Substitutions in a minibinder against a Psychrosphaera haliotis HEAT repeat protein

The surface covered by this binder is a stretch of helices and adjoining loops on a HEAT repeat domain-containing protein from Psychrosphaera haliotis, where hydrophobic side chains lie among polar ones. The 68-residue binder began by meeting it mainly with two helices. All structures and binding effects here came from computation, not measurement.

Target sequence: MNDFMRTPDSSEIIRQPKIELDSETKNHLLSLTSANNSSMRSLAVRNLQFYPEHLDVLLALIKTESEEVVINEVRNSLLALHKIDSMKDVIEHELQKLADKYSDDADITRFCGELLNNINN

Starting binder: MLSEEELEEMKKMAELAKAFYFEFIKLGLEEKAEENFTEIMKELKKAAIGKNSEKIEKFLDKVYKEVQ

Co-folded model of the target and the binder:
Amino acid sequence: MNDFMRTPDSSEIIRQPKIELDSETKNHLLSLTSANNSSMRSLAVRNLQFYPEHLDVLLALIKTESEEVVINEVRNSLLALHKIDSMKDVIEHELQKLADKYSDDADITRFCGELLNNINN
Amino acid sequence: MLSEEELEEMKKMAELAKAFYFEFIKLGLEEKAEENFTEIMKELKKAAIGKNSEKIEKFLDKVYKEVQ
Repeated sequence: MNDFMRTPDSSEIIRQPKIELDSETKNHLLSLTSANNSSMRSLAVRNLQFYPEHLDVLLALIKTESEEVVINEVRNSLLALHKIDSMKDVIEHELQKLADKYSDDADITRFCGELLNNINN
Repeated sequence: MLSEEELEEMKKMAELAKAFYFEFIKLGLEEKAEENFTEIMKELKKAAIGKNSEKIEKFLDKVYKEVQ
């Protein structure tokens, strides 16, 4: 493909789609991350993968979420955000910081350690 | 029977699925739009199973029609 004919492939678009929601809909997404129903929480958390600005929500859930189906989506969303070059160092730093701060919490330490290992391998 | 709070959460999730569907369509990501919408709606139906959920089933049918 020559330079002036280059079109981004589907994987480039899919990795970083610009999903623009109005404020009411964005508020629905955010409120559902703390829904009573764990299936609703897991679906909401899955969609945080498109929003680097909500990294703090994902990090907070590492500390508070107990349902494995939701924890898995926190992991998946962090992995997706980590593929964004500008987010790599911040996510790795925050995961290490949590592991250090909560070193006596086996669930937090295991989650952060396994995720950091996955990211580096 | 779904609690009133659970019903409201499911309705919000269905509206969110619709919003993502049309945003993916705007980006030319038709396959992703269908996959994401179908997966969310499937999970909503699973969450409603066994809870005598005629209200949510009607709402989900409405959302399906709005996406068609």

Each step was compared with the parent sequence, meaning the best design up to that point. Substitutions always refer to the binder.

Step 1. The p.Phe20Leu and p.Phe24Glu variant, altered in helix 1, was predicted to bind about as well as the parent sequence. Phe20 had lain against target Ile19, Leu21, Asn47, Phe50 and Tyr51, whereas leucine reached Leu21 and Thr25. Position 24 exchanged packing on target Ile19 and Phe50 for a hydrogen bond to Tyr51. The new contacts may have offset the lost ones, and neither substitution was kept.

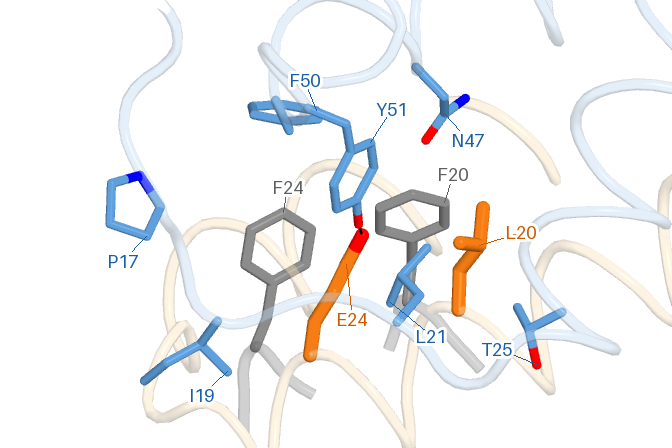
Substitutions p.Phe20Leu and p.Phe24Glu near target Ile19, Phe50 and Tyr51, with old side chains gray, new ones orange and target residues blue. Throughout, dashed lines are the polar contacts of just the one model drawn; the text goes by what most predictions agree on, which may be fewer bonds.

Step 2. Built with p.Glu9Asn and p.Lys12Arg in helix 1, the next variant was computed to be neither stronger nor weaker. The shorter Asn9 still touched target Leu32 but lost Ala35 and the hydrogen bond to the Asn36 backbone. Arg12 kept target His28 and left Leu32. The parent sequence stayed.

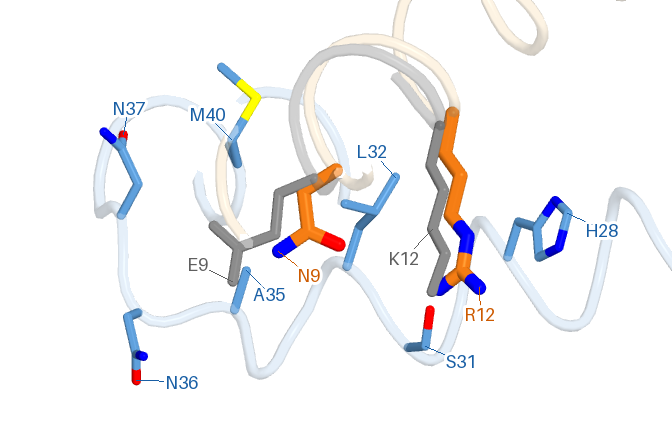
Substitutions p.Glu9Asn and p.Lys12Arg near target His28, Leu32 and Asn36.

Step 3. When p.Glu9Thr was introduced alone, predicted binding was essentially unchanged. Threonine rested against target Met40 in place of the glutamate's contacts with Leu32, Ala35 and Asn36. That backbone hydrogen bond again appeared dispensable, but the substitution was not retained.

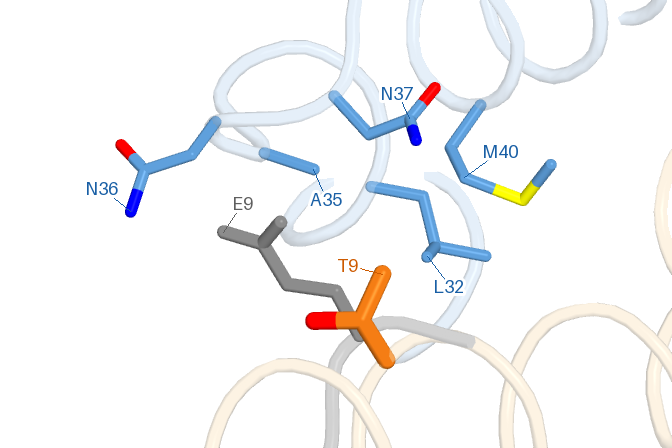
Substitution p.Glu9Thr near target Leu32, Asn36 and Met40.

Step 4. Carrying p.Lys12Gln in helix 1 and p.Ala47Val in helix 2, the binder formed a stronger modelled interaction. Gln12 kept target His28 but not Leu32. Val47 grazed target Asn37, Ser39 and Met40, where alanine had made no lasting contact, and binder Glu43 gained a hydrogen bond to target Ser39. Valine may have filled space at the interface edge, although neither substitution was tested alone. Both entered the parent sequence.

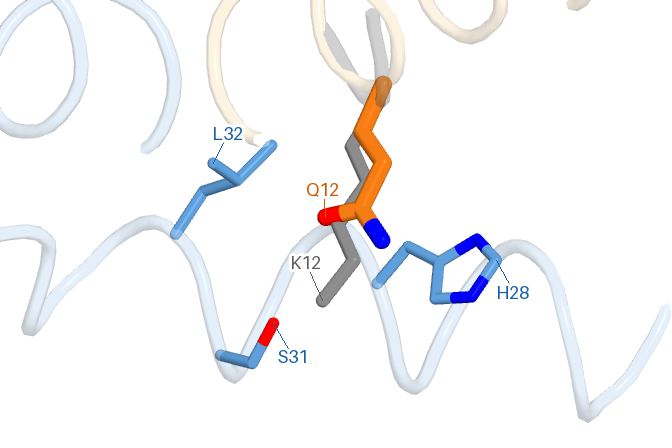
Substitution p.Lys12Gln near target His28, Ser31 and Leu32.

Step 5. With p.Met10Leu and p.Phe20Arg in helix 1, the target was expected to be held far more weakly. Leu10 only brushed target Met40, on which methionine had packed. Arg20 formed a hydrogen bond to target Asn47 but lost Leu21 and Tyr51. A charge in this largely hydrophobic patch was plausibly costly, though looser packing on Met40 could also have contributed. The pair was dropped.

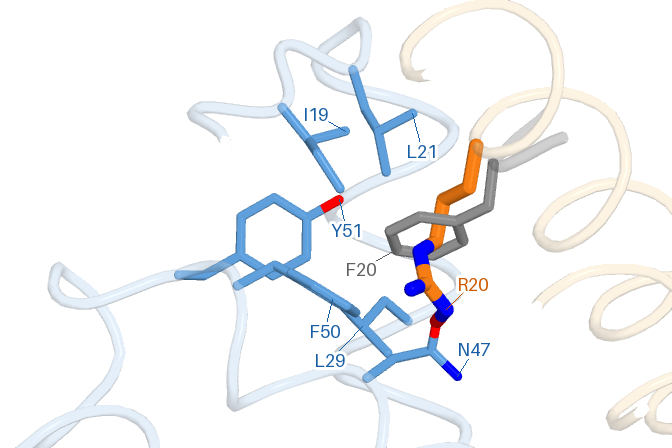
Substitution p.Phe20Arg near target Leu21, Asn47, Phe50 and Tyr51.

Step 6. The p.Met13Leu and p.Leu44Glu variant was a weaker predicted binder than the parent sequence. In helix 1, Leu13 retained target Leu32, Met40 and Leu43 but no longer reached Ala44. In helix 2, Glu44 lost target Leu43 and put a carboxylate beside the nonpolar Met40. Either change could have spoiled the hydrophobic fit, and both were discarded.

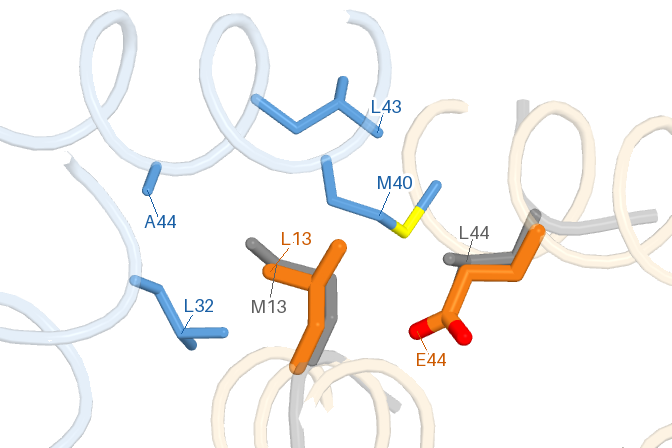
Substitutions p.Met13Leu and p.Leu44Glu near target Leu32, Met40, Leu43 and Ala44.

Step 7. A variant built with p.Glu6Lys in helix 1 and p.Glu43His in helix 2 was computed to be much the weaker binder. Lys6 lost the glutamate's faint contact with target Asn37. His43 stayed against target Leu43 without the hydrogen bond to Ser39, and binder Met10 came away from target Met40. The shift toward positive charge may have mattered, but the cause was not isolated. Neither was kept.

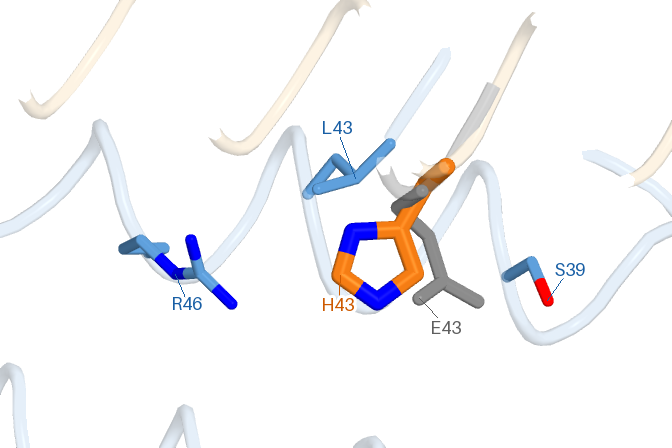
Substitution p.Glu43His near target Ser39, Leu43 and Arg46.

Step 8. When p.Leu16Val was introduced into helix 1, predicted binding improved. Leucine had touched target Thr25 and Leu29, while valine touched His28 and Leu29. Binder Phe20 now reached target Leu29 too, so the smaller side chain may have let its aromatic neighbour settle closer. As the only change, valine earned the credit and was carried forward.

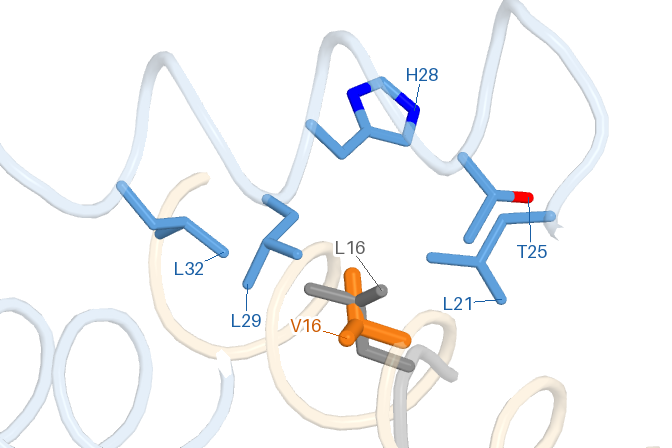
Substitution p.Leu16Val near target Thr25, His28 and Leu29.

Step 9. With p.Asn36His and p.Glu43Val in helix 2, the binder's modelled interaction was stronger than that of the parent sequence. Binder Asn36 had only skimmed target Arg46 and Asn47, whereas histidine formed a hydrogen bond to Asn47. Val43 gave up the bond to target Ser39 but offered Leu43 a nonpolar partner. Either could explain the gain, and losing the Ser39 bond was evidently affordable. Both were adopted.

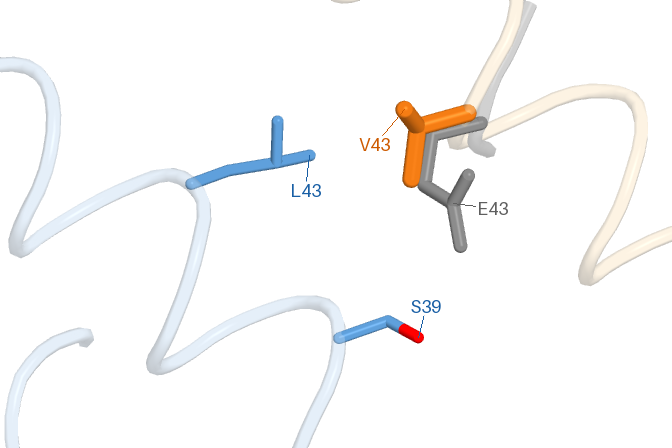
Substitution p.Glu43Val near target Ser39 and Leu43.

Step 10. Adopting p.Met13Val and p.Val47Ala was predicted to loosen the hold on the target. The short Val13 missed target Ala44, which methionine reached in the parent sequence. Returning position 47 to alanine left only a glancing contact with target Met40. Both removed nonpolar bulk, a plausible cause, and both were set aside.

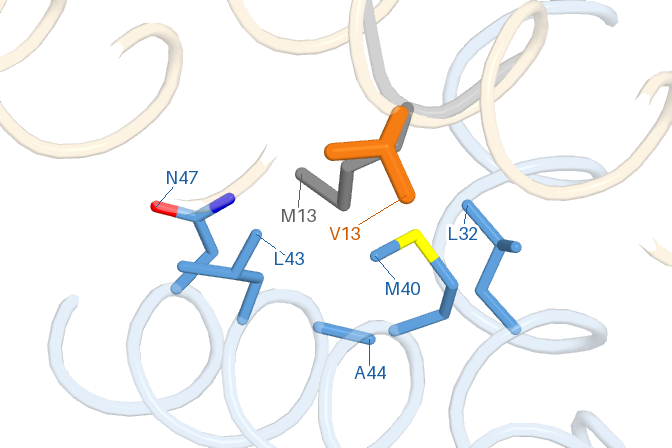
Substitution p.Met13Val near target Leu32, Met40, Leu43 and Ala44.

Step 11. The p.Glu6Lys and p.Ile40Phe variant was computed to bind more weakly than the parent sequence. In helix 2, Phe40 added target Asn47 to the isoleucine's contact with Leu43. Lys6 again lost target Asn37, and binder Glu9 lost its hydrogen bond to that residue's backbone. Lysine was suspect after step 7, but the bulky ring might also have fitted poorly. Neither was retained.

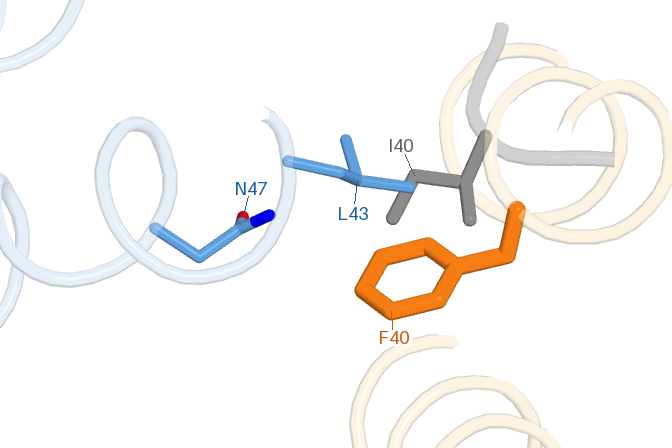
Substitution p.Ile40Phe near target Leu43 and Asn47.

Step 12. Built with p.Gln12Leu and p.Leu27Val in helix 1, this variant showed no real difference in predicted binding. Leu12 lay against target His28 as glutamine had. Val27 left target Pro17 and only grazed Lys18, and binder Phe24 lost Pro17 too. Packing on that proline seemed to matter little, and the parent sequence stood.

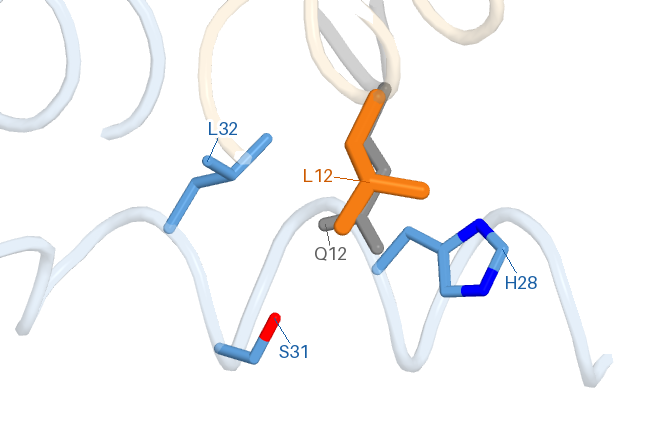
Substitution p.Gln12Leu near target His28, Ser31 and Leu32.

Step 13. When p.Glu9Gln and p.Met13Lys were introduced, predicted binding was greatly weakened. The variant could not be placed on the target with confidence, so its contacts were unknown. Position 9 had tolerated earlier changes, making lysine the likelier cause: it would bring a charge among target Leu32, Met40, Leu43 and Ala44. The pair was discarded.

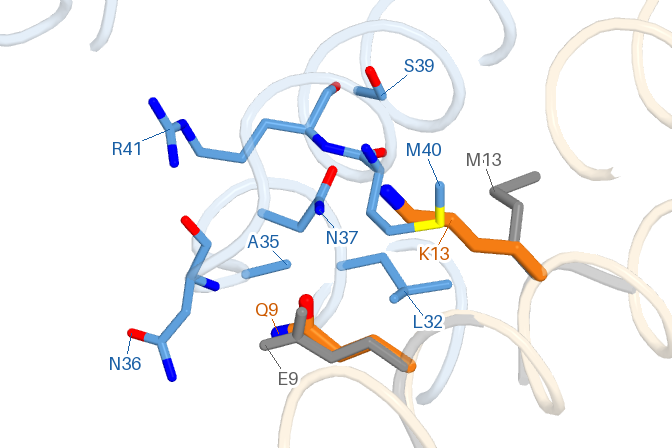
Substitutions p.Met13Lys and p.Glu9Gln laid onto the earlier design's pose, near target Leu32, Asn36 and Met40.

Step 14. Carrying p.Gln12Arg alone, the binder roughly matched the parent sequence in modelled binding. Arginine kept target His28 and added Leu32 without apparent benefit. The position seemed to accept quite different chemistries, and glutamine remained.

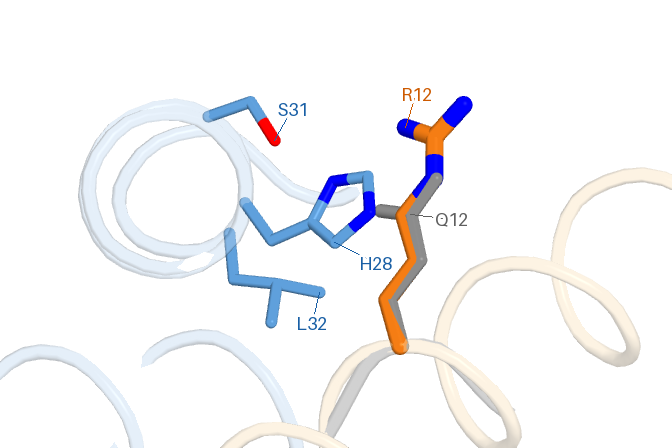
Substitution p.Gln12Arg near target His28 and Leu32.

Step 15. With p.Met13Ile alone, the target was expected to be held more weakly, so methionine stayed. Isoleucine touched the same target residues, Leu32, Met40, Leu43 and Ala44, so these contacts did not explain the result. Farther off, binder Glu9 lost contacts with target Asn36 and Asn37, and the salt bridge from binder Glu39 to target Arg46 disappeared. A flexible, unbranched chain may fit this site better than a branched one.

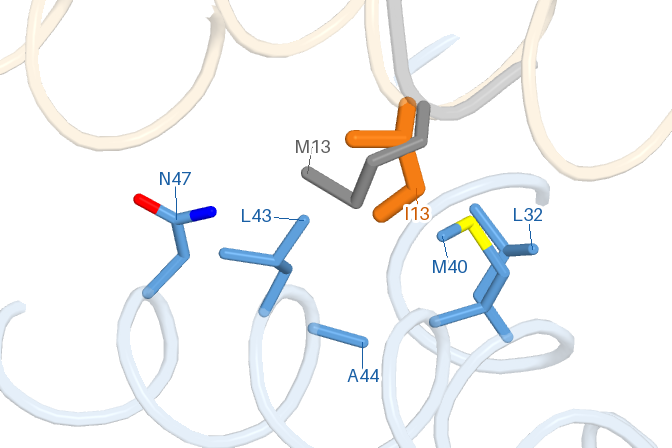
Substitution p.Met13Ile near target Leu32, Met40, Leu43 and Ala44.

Step 16. The p.Phe20Lys and p.Phe24Leu variant was a far weaker predicted binder. Lys20 formed a hydrogen bond to target Asn47 but lost Leu21, Leu29, Phe50 and Tyr51. Leu24 kept only target Ile19, and binder His36 lost its bond to target Asn47. Since step 1 had removed both rings at little cost, the charge at position 20 was the likelier problem. Both were rejected.

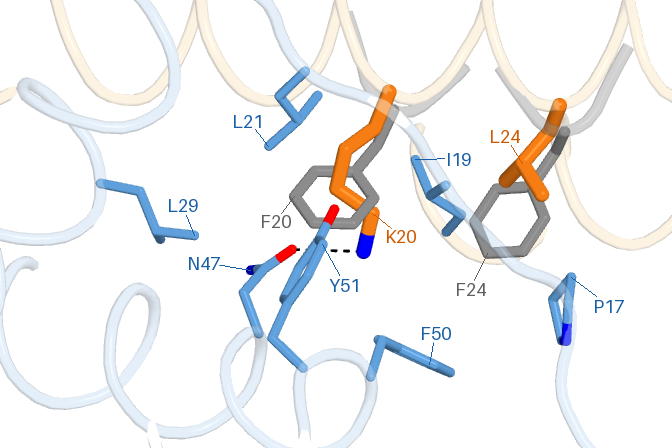
Substitutions p.Phe20Lys and p.Phe24Leu near target Ile19, Asn47 and Phe50.

Step 17. A variant built with p.Gln12Asn and p.Glu23Phe in helix 1 was computed to be the weaker binder. Asn12 still met target His28. Phe23 kept target Ile19 but exchanged Glu20 for Lys18. Given the tolerance at position 12, the ring may have suited this charged loop poorly, though the contacts offered no clear explanation. Neither was carried forward.

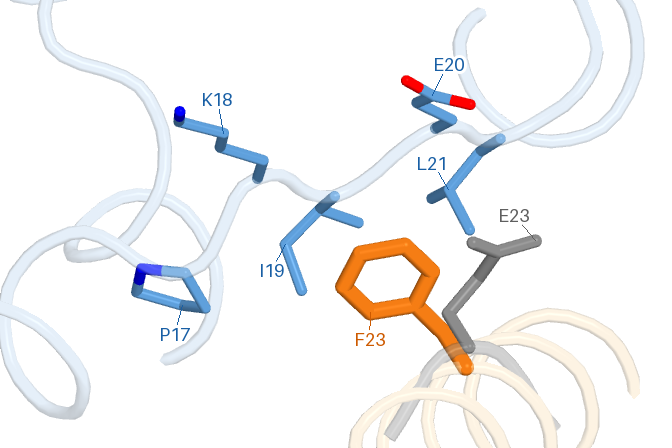
Substitution p.Glu23Phe near target Lys18, Ile19 and Glu20.

Step 18. When p.Phe20Gln and p.Leu29Glu were introduced, predicted binding fell sharply. Gln20 made hydrogen bonds to target Asn47 and Tyr51 but lost packing on Leu21, Leu29 and Phe50. In the binder's loop, Glu29 lost the leucine's contact with target Ile13. Polar bonds apparently could not replace hydrophobic packing, and the pair was dropped.

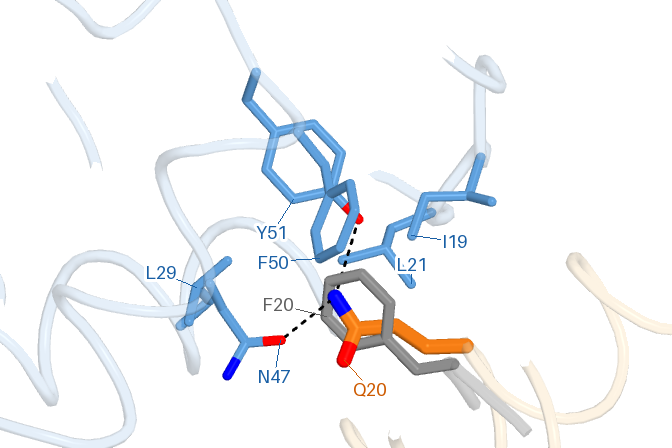
Substitution p.Phe20Gln near target Leu21, Asn47, Phe50 and Tyr51.

Step 19. Carrying p.Glu30Lys in helix 2, the binder about equalled the parent sequence in modelled binding. Neither side chain made a lasting target contact. Binder Glu39 lost its salt bridge to target Arg46, suggesting that this bridge contributed little. The substitution was not kept.

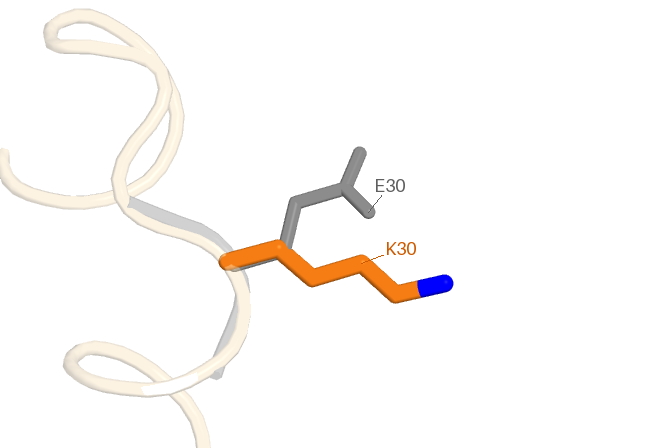
Substitution p.Glu30Lys, with no target residue close enough to be drawn.

The best design came from step 9 and carried p.Lys12Gln, p.Leu16Val, p.Asn36His, p.Glu43Val and p.Ala47Val. It was predicted to bind far better than the starting binder, with a confidently modelled interface.

Final binder: MLSEEELEEMKQMAEVAKAFYFEFIKLGLEEKAEEHFTEIMKVLKKVAIGKNSEKIEKFLDKVYKEVQ

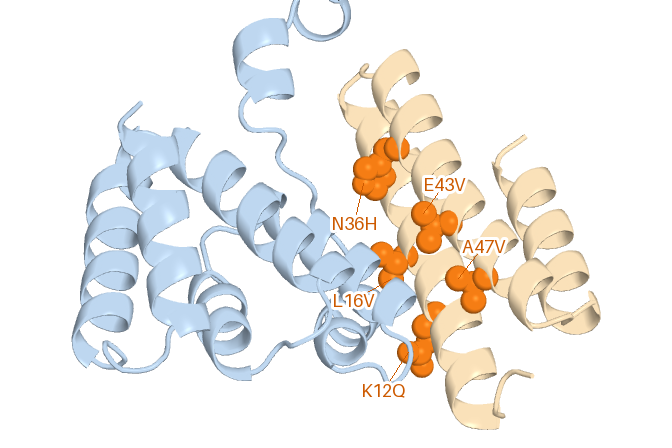
The final complex, with the target pale blue, the binder pale orange and side chains differing from the start as orange spheres.

Overall, the predictions favored a binder that covered two hydrophobic patches. Target Leu32, Met40, Leu43 and Ala44 were best served by methionine at binder position 13, with nonpolar Met10, Ile40 and Leu44 alongside. The patch around target Ile19, Leu21, Leu29 and Phe50 suited a hydrophobic residue at binder position 20, here phenylalanine, beside the small Val16. On helix 2, the favored combination included His36 bonding to target Asn47 and valines at 43 and 47, though their separate contributions were unresolved. Binder positions 9, 12 and 30 appeared permissive.

The predictions argued against branched or charged residues at binder position 13 and polar or charged ones at 20, even when the latter made hydrogen bonds. Lysine at 6, phenylalanine at 23 and glutamate at 29 or 44 also deserved caution, though each was seen only alongside another substitution.